Side-chain swaps in a minibinder against an Anaerococcus DUF2750 protein

The target was a DUF2750 domain-containing protein from Anaerococcus, or possibly one domain of it. Its site comprised an exposed beta-strand edge and nearby strand, loop and helix residues. All structures and outcomes described here were computed, and experiments might show different effects on binding.

Target sequence: MENFKKYTIEDLSPEPLFIVDISWNNKGLKVSLESESGLDKIGILFDETVYLYQDTAEFCKPSWDIDSESDYYPFYYSEKSDMIDRLKEDVDHVRDDEIIHFVIIGLDDVVDVLTTDLPKIFKL

Starting 64-residue minibinder: MSEREREIELPKGYHALIRYDEFYKVWRVIFWNDDKPFGIIINVAPTEEQVEAYVEQFKRKEGL

Backbone model:
């Protein structure tokens, strides 16, 4: 995760999170996360332009890596990434756009979002 | 014709491209719409059956 920075939110529990829903409609892209206990529930809303999202199953080694790393954190972003470069190569009209690559690390999967603005994050 | 790659035409201008990535040994499905310059959805999974399930899920979510 070179070039990626933590996207800091207040009062985040250190408990690992599952991505439980991904919904994309006219209100934006919403990603919902819950802890295994169900006590922590987090919504993430990308309500500006989203170019794409990618959901990668079984790429994360969540329980082993999380147990061996005391500083698990689910939210990262960068303005420089291979995924941004590929989008700009494939879609001519976004070539000069300022694009943010946001990463959501869940226990069972990882979601990547290419968007124009940082999301709004809220607890339930 | 590659058995490791196929495109599925869906109603309302949607498409799904299923492809196996030999380098990473994973299956990928890419969804897009002819009438939208953005809105690309990609799912990556270890088996073809899992990405086929993503196609069915996508169809339900989009009313296709």
């Amino acid at each position: 995760m070179e070039n990626f920075k933590k996207y800091t939110i207040e009062d985040l529990s250190p408990e690992p999170l599952f991505i439980v829903d991904i919904s994309w409609n006219n209100k934006g892209l919403k990603v919902s996360l819950e802890s295994e206990s169900g006590l922590d529930k987090i919504g993430i809303l990308f309500d500006e332009t989203v170019y794409l999202y990618q959901d990668t199953a079984e790429f994360c080694k969540p329980s082993w890596d999380i147990d061996s790393e005391s500083d698990y954190y689910p939210f990262y972003y960068s303005e420089k990434s291979d995924m941004i470069d590929r989008l700009k190569e494939d879609v001519d009209h976004v070539r000069d756009d300022e694009i943010i690559h946001f990463v959501i690390i869940g226990l069972d999967d990882v979601v990547d979002v290419l968007t124009t603005d940082l999301p709004k994050i809220f607890k339930l | 014709m590659s058995e490791r790659e196929r495109e599925i035409e869906l109603p309302k201008g949607y498409h799904a491209l299923i492809r196996y990535d030999e380098f990473y040994k994973v299956w990928r499905v890419i969804f897009w719409n002819d009438d939208k310059p953005f809105g690309i959805i990609i799912n990556v999974a270890p088996t073809e059956e899992q990405v086929e399930a993503y196609v069915e899920q996508f169809k339900r979510k989009e009313g296709l």

Binder residues 39 to 44, mostly in the fourth strand, formed backbone hydrogen bonds with target Tyr51, Tyr53, Asp55 and Ala57. In each round, a script applied swaps to the reference, meaning the best design so far.

Round 1 combined p.Phe38Tyr and p.Ile41Met. Binder Phe38, in a loop, lay against target Thr49, Tyr51, His93 and Val94, while Ile41, in the fourth strand, met target Trp24 and Tyr53. Placed in the reference, the pair shifted predicted binding unfavorably and was dropped. The variant had no reliable placement, so neither the added hydroxyl nor the more flexible methionine could be singled out.

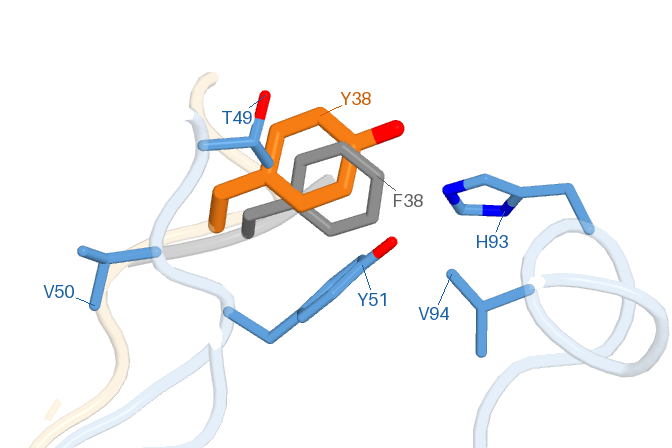
The p.Phe38Tyr swap is overlaid on the reference pose, with the old side chain gray, the new one orange, and target Thr49, Val50, Tyr51, His93 and Val94 blue. Dashes in these pictures mark polar contacts in a single prediction; the text counts only contacts that most of the models share.

Round 2 repeated p.Phe38Tyr and p.Ile41Met alongside p.Asn43Lys, at a strand position that grazed target Asp55. Together they impaired predicted binding and were discarded. The binding geometry was uncertain, and any attraction between lysine and aspartate apparently fell short of compensating.

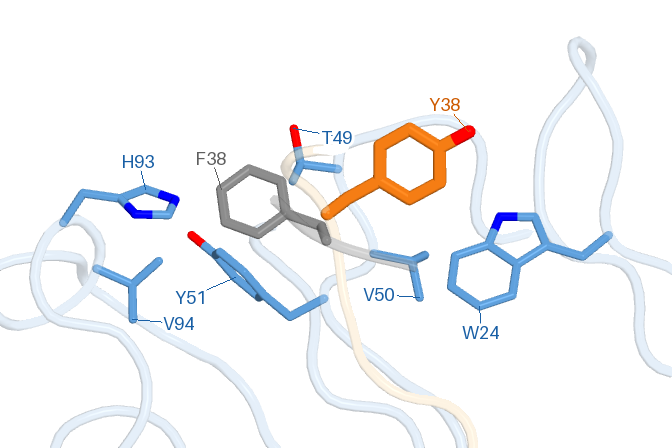
The p.Phe38Tyr swap is overlaid on the reference pose near target Trp24, Thr49, Tyr51, His93 and Val94.

Round 3 joined p.Ile41Met to p.Pro46Tyr and p.Tyr54Arg. The binder's loop proline had brushed target Ala57, and its helix tyrosine target Asp55. The predicted result was a large loss of binding, and the reference stood. No dependable complex emerged, although replacing a rigid proline and an aromatic ring might have disturbed the binder's fold.

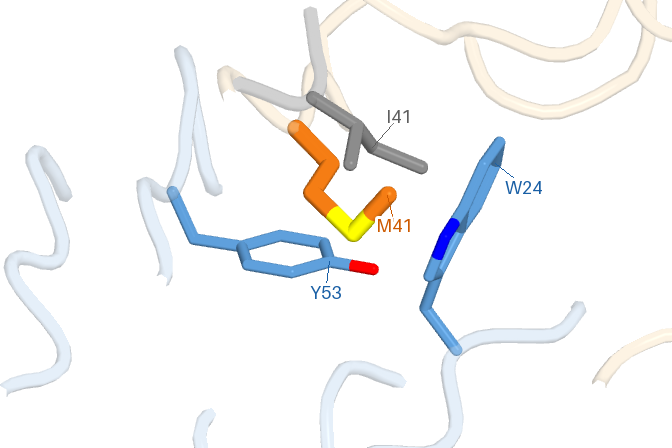
The p.Ile41Met swap is shown beside target Trp24 and Tyr53.

Round 4 tested p.Lys61Arg in the binder's helix, where lysine hydrogen-bonded to the backbone of target Ile22. This was a roughly neutral swap for predicted binding and was not kept. Arginine lost that bond and only skimmed target Tyr53, suggesting that the bond was dispensable.

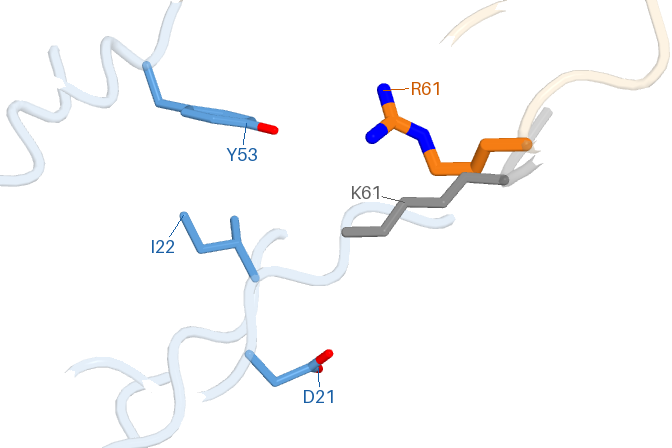
The p.Lys61Arg swap is shown with target Asp21, Ile22 and Tyr53.

Round 5 made p.Ile41Leu alone, at the position facing target Trp24 and Tyr53. It shifted predicted binding sharply for the worse and was rejected. The variant could not be placed with confidence. Since leucine matches isoleucine in size but branches farther from the backbone, shape probably mattered beyond hydrophobicity.

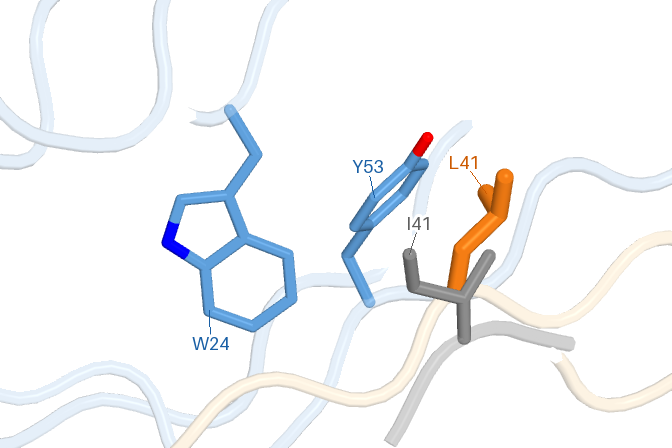
The p.Ile41Leu swap is shown beside target Trp24 and Tyr53.

Round 6 introduced p.Asn33His, p.Phe38Tyr and p.Ile41Pro. Unlike binder residues 38 and 41, Asn33 in the third strand had no persistent target contact. The set severely impaired modelled binding and was dropped. No clear pose remained. Proline lacks an amide hydrogen and constrains the backbone, so it may have distorted the pairing strand, though it was not tested alone.

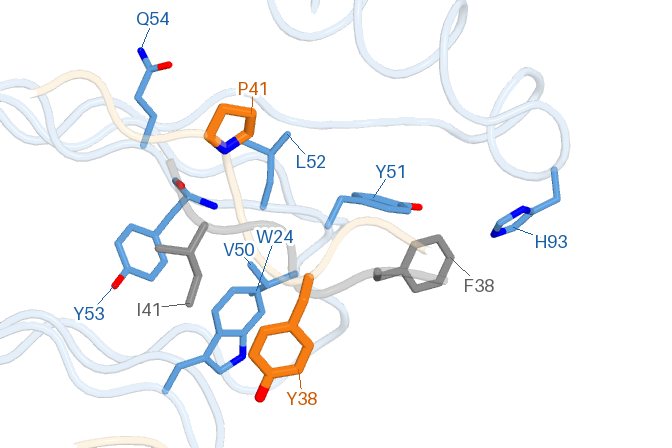
The p.Phe38Tyr and p.Ile41Pro swaps are overlaid on the reference pose near target Trp24, Tyr51, Tyr53 and His93.

Round 7 brought p.Pro37Asp, p.Ile40Phe and p.Asn43Lys. The binder's loop Pro37 had grazed target His93, while its strand residues Ile40 and Asn43 respectively rested on target Leu52 and brushed Asp55. The result was an improvement in predicted binding, and the variant became the reference. Binder Asp37 settled against target His93, and Lys43 formed a salt bridge with target Asp55. Phe40 preserved the backbone bonds to target Tyr51 and Tyr53 and the Leu52 contact, while also reaching target Leu87 and Val91. Fuller hydrophobic packing and charge pairing could both have contributed.

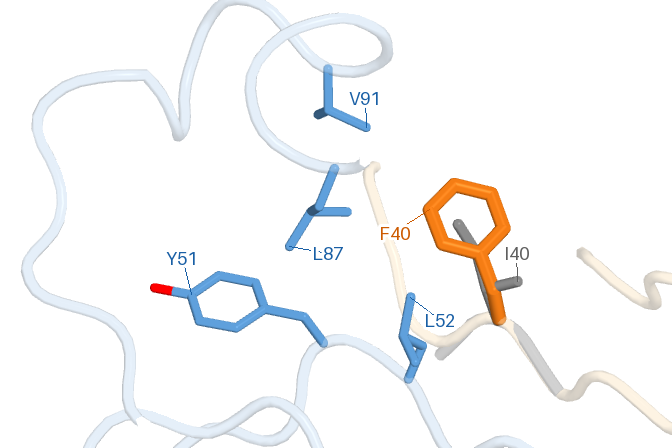
The p.Ile40Phe swap is shown with target Tyr51, Leu52, Leu87 and Val91.

Round 8 applied p.Phe38Tyr, p.Ile41Met and p.Tyr54Phe. Binder Phe38 now touched target Thr49 and Tyr51, Ile41 still met target Trp24 and Tyr53, and Tyr54 had no lasting partner across the interface. The combination was a major downgrade to predicted binding and was not retained. Without a trustworthy pose, contacts offered no explanation.

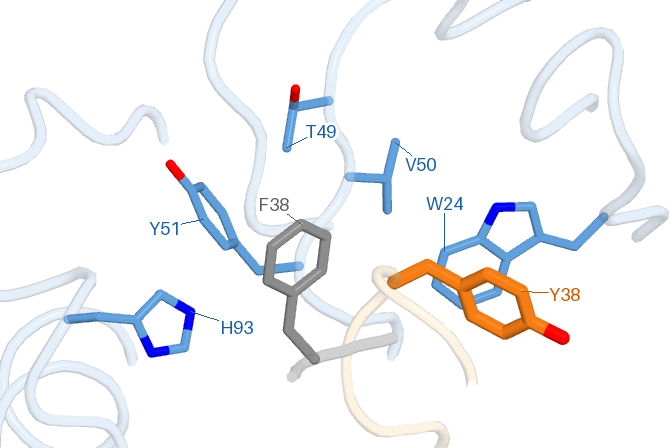
The p.Phe38Tyr swap is overlaid on the reference pose near target Trp24, Thr49, Tyr51 and His93.

Round 9 tested p.Phe31Ile, at a third-strand position without sustained target contact. It shifted predicted binding favorably and was carried forward. Isoleucine made no stable contact either, but binder Tyr54 gained a hydrogen bond to target Tyr53. The effect was presumably indirect, perhaps through repacking within the binder.

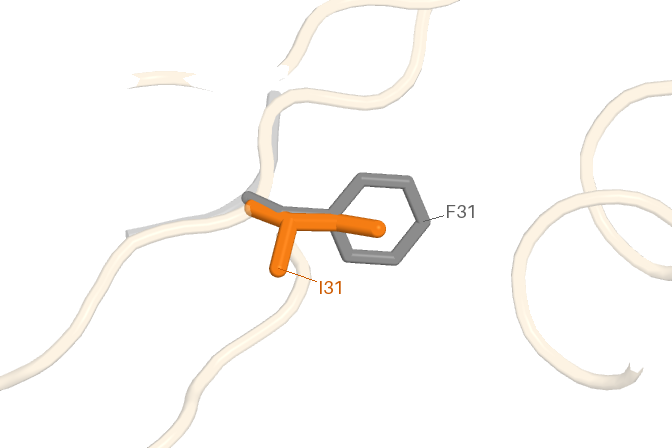
The p.Phe31Ile swap is shown with no target residue near enough to draw.

Round 10 paired p.Tyr24Asp with p.Phe40Leu. The binder's loop Tyr24 had leaned on target Phe59, and Phe40 on target Leu52, Leu87 and Val91. The swaps impaired predicted binding and were discarded. Binder Asp24 made no lasting contact, and Leu40 kept its backbone bonds but no longer reached target Leu87 or Val91. Losing either ring's packing could have been responsible.

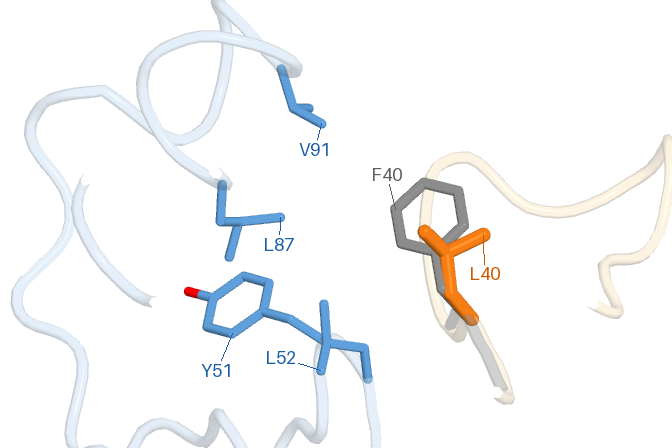
The p.Phe40Leu swap is shown with target Tyr51, Leu52, Leu87 and Val91.

Round 11 returned to p.Phe38Tyr and p.Ile41Met, replacing the phenylalanine against target Thr49 and Tyr51 and the isoleucine against target Trp24 and Tyr53. This time the predicted result was improved binding, and both entered the reference. Tyr38 added contact with target His93, while Met41 kept the same aromatic partners. Because the identical pair had hurt the starting design, its value apparently depended on the swaps accepted since.

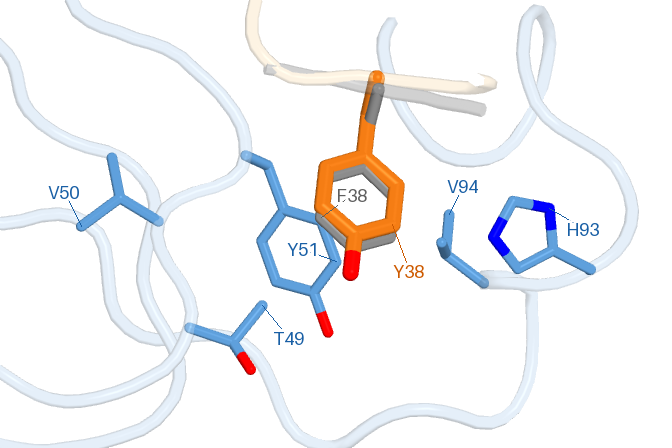
The p.Phe38Tyr swap is shown with target Thr49, Val50, Tyr51, His93 and Val94.

Round 12 combined p.Arg28Phe, p.Tyr38His and p.Ile42Phe. Binder Arg28, in the third strand, had hydrogen-bonded to target Gln54, Tyr38 had covered target Thr49, Tyr51 and His93, and Ile42, in the pairing strand, had contacted target Leu52 and Gln54. The set was a steep downgrade to modelled binding and was rejected. No reliable arrangement was found. A lost hydrogen bond, a smaller ring at 38 and crowding at 42 were all plausible causes.

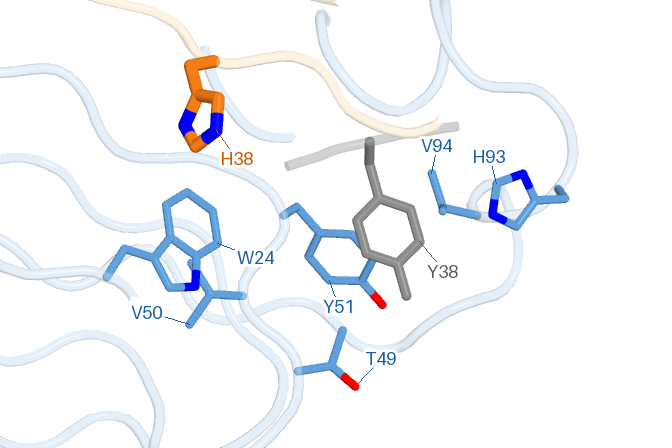
The p.Tyr38His swap is overlaid on the reference pose near target Trp24, Thr49, Tyr51, His93 and Val94.

Round 13 introduced p.Gly39Phe, p.Met41Phe and p.Ile42Phe. The binder's loop Gly39 had shared a backbone bond with target Tyr51, while Met41 and Ile42 together covered target Trp24 and Leu52 through Gln54. Predicted binding shifted strongly for the worse, leaving the reference unchanged. The pose became uncertain, possibly because the bulky rings kept the strands apart.

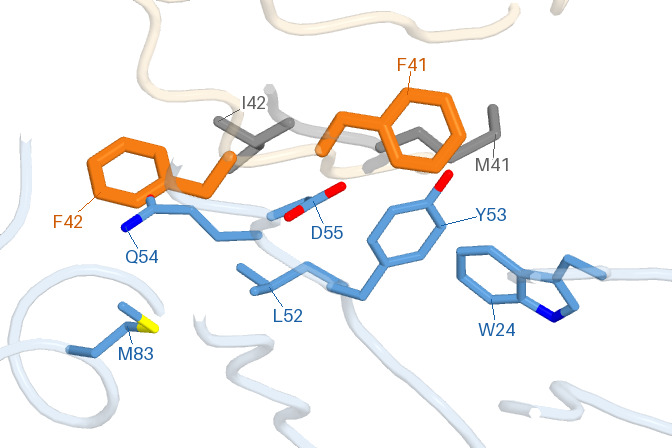
The p.Ile42Phe and p.Met41Phe swaps are overlaid on the reference pose near target Trp24, Leu52, Tyr53, Gln54, Asp55 and Met83.

Round 14 made p.Val26Trp, p.Val44Arg and p.Ala45Phe, all in binder strands. Val26 had touched target Cys60, and Ala45 had grazed target Ala57 and Cys60. Val44 had nestled against target Gln54, Thr56 and Cys60 while bonding through its backbone to Asp55 and Ala57. The swaps greatly impaired predicted binding and were dropped. No convincing complex formed, and this end of the site may have lacked room for such large side chains.

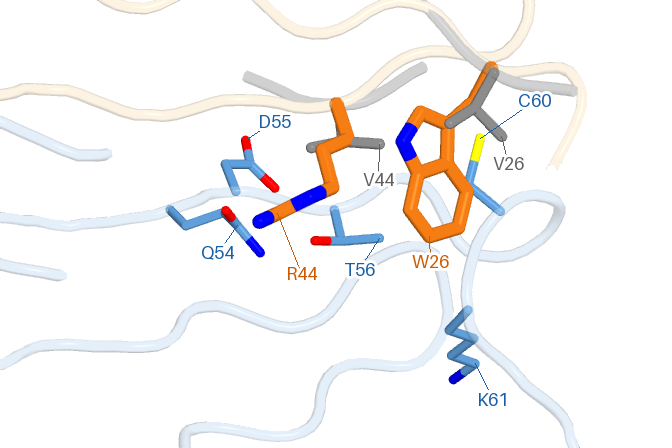
The p.Val44Arg and p.Val26Trp swaps are overlaid on the reference pose near target Gln54, Asp55, Thr56, Cys60 and Lys61.

Round 15 tested p.Asp34Val, at a loop position with no regular target contact. The result was essentially no change in predicted binding, and aspartate stayed. Valine likewise did not engage the target, and a new contact between binder Tyr38 and target Val94 seemed to add little.

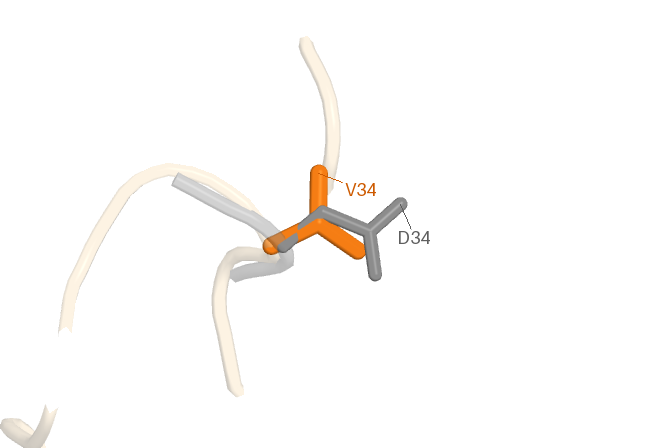
The p.Asp34Val swap is shown with no target residue within drawing range.

Round 16 combined p.Tyr38Met and p.Gly39Ile, in the loop that lay against target Thr49, Tyr51 and His93 and bonded to the Tyr51 backbone. This was a large downgrade to predicted binding and was discarded. The binder had no dependable placement. Its loop may have needed a ring at 38, glycine's small size and backbone freedom at 39, or both.

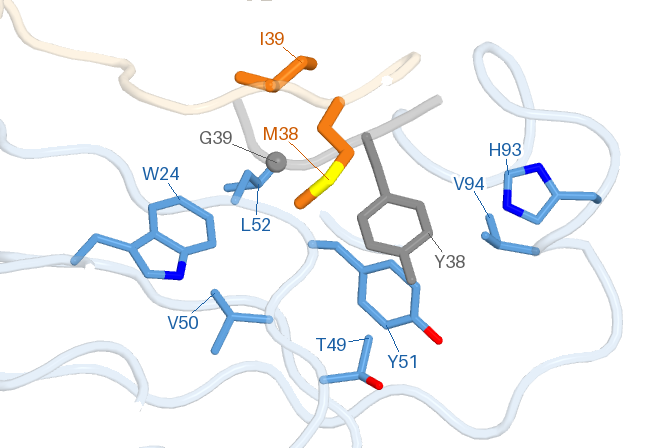
The p.Tyr38Met and p.Gly39Ile swaps are overlaid on the reference pose near target Trp24, Thr49, Tyr51, Leu52, His93 and Val94.

Round 17 paired p.Ile30Thr with p.Tyr54Phe. Binder Ile30, in the third strand, had no consistent target contact, whereas Tyr54 both pressed against and hydrogen-bonded to target Tyr53. The pair shifted predicted binding favorably and joined the reference. Phe54 kept the packing without the bond, Thr30 gained no steady contact, and Tyr38 exchanged target His93 for Val94. The hydroxyl at 54 thus appeared unnecessary here, but the contacts did not explain the gain or assign it to either swap.

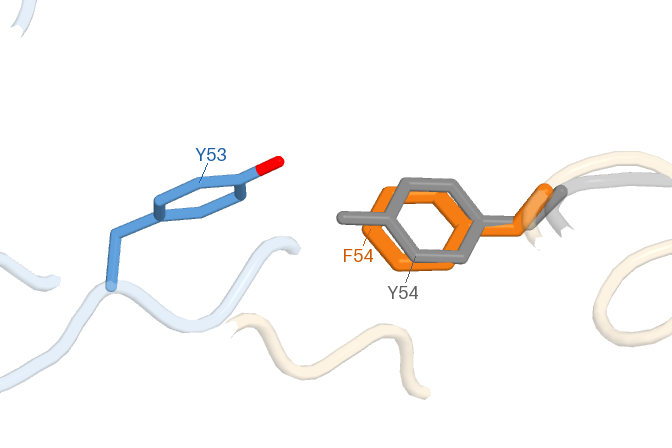
The p.Tyr54Phe swap is shown beside target Tyr53.

Round 18 tested p.Ile42Leu, where isoleucine contacted target Leu52 and Gln54 and formed backbone bonds with target Tyr53 and Asp55. The swap severely impaired predicted binding and was rejected. Leucine retained all those contacts, and the loss of binder Tyr38's contact with target Val94 hardly explained so large an effect. Beta-branched isoleucine may have supported the strand better.

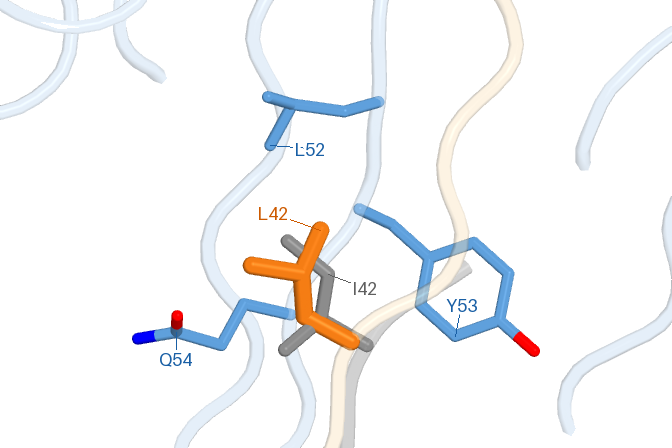
The p.Ile42Leu swap is shown with target Leu52, Tyr53 and Gln54.

The best design overall came from round 17 and was predicted to bind far better than the start, with a confidently modelled interface. It carried p.Ile30Thr, p.Phe31Ile, p.Pro37Asp, p.Phe38Tyr, p.Ile40Phe, p.Ile41Met, p.Asn43Lys and p.Tyr54Phe.

Final sequence: MSEREREIELPKGYHALIRYDEFYKVWRVTIWNDDKDYGFMIKVAPTEEQVEAFVEQFKRKEGL

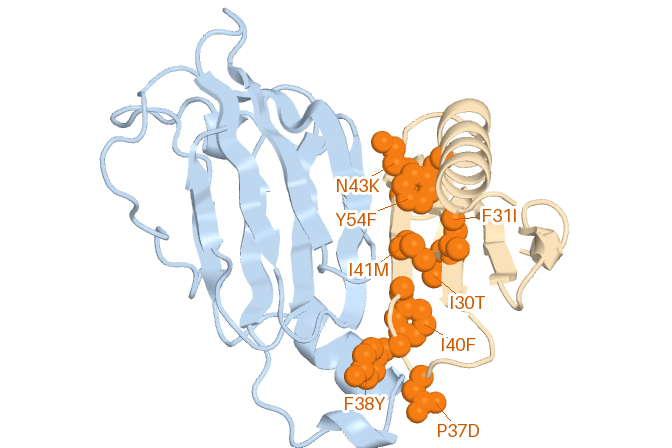
The whole final complex is shown with the target pale blue, the binder pale orange, and side chains differing from the start as orange spheres.

Taken together, the predictions favored a binder that paired its backbone at positions 39, 40, 42 and 44 with the target strand from Tyr51 to Ala57. The preferred side chains were phenylalanine or tyrosine at 38 against target Thr49 and Tyr51, glycine at 39, phenylalanine at 40 reaching target Leu87 and Val91, and beta-branched isoleucine and valine at 42 and 44. Against target Trp24 and Tyr53, position 41 suited isoleucine or, alongside Tyr38 in the later background, methionine. Binder Asp37 by target His93, Lys43 by target Asp55, Arg28 by target Gln54 and Phe54 by target Tyr53 supplemented this core, although none was tested alone, and Ile31 helped from outside the interface. The predictions disfavored replacing isoleucine with leucine at 41 or 42, as well as combinations that put proline in the pairing strand, removed the ring at 38 or 40, or added bulk at 39, 42, 44 or 45.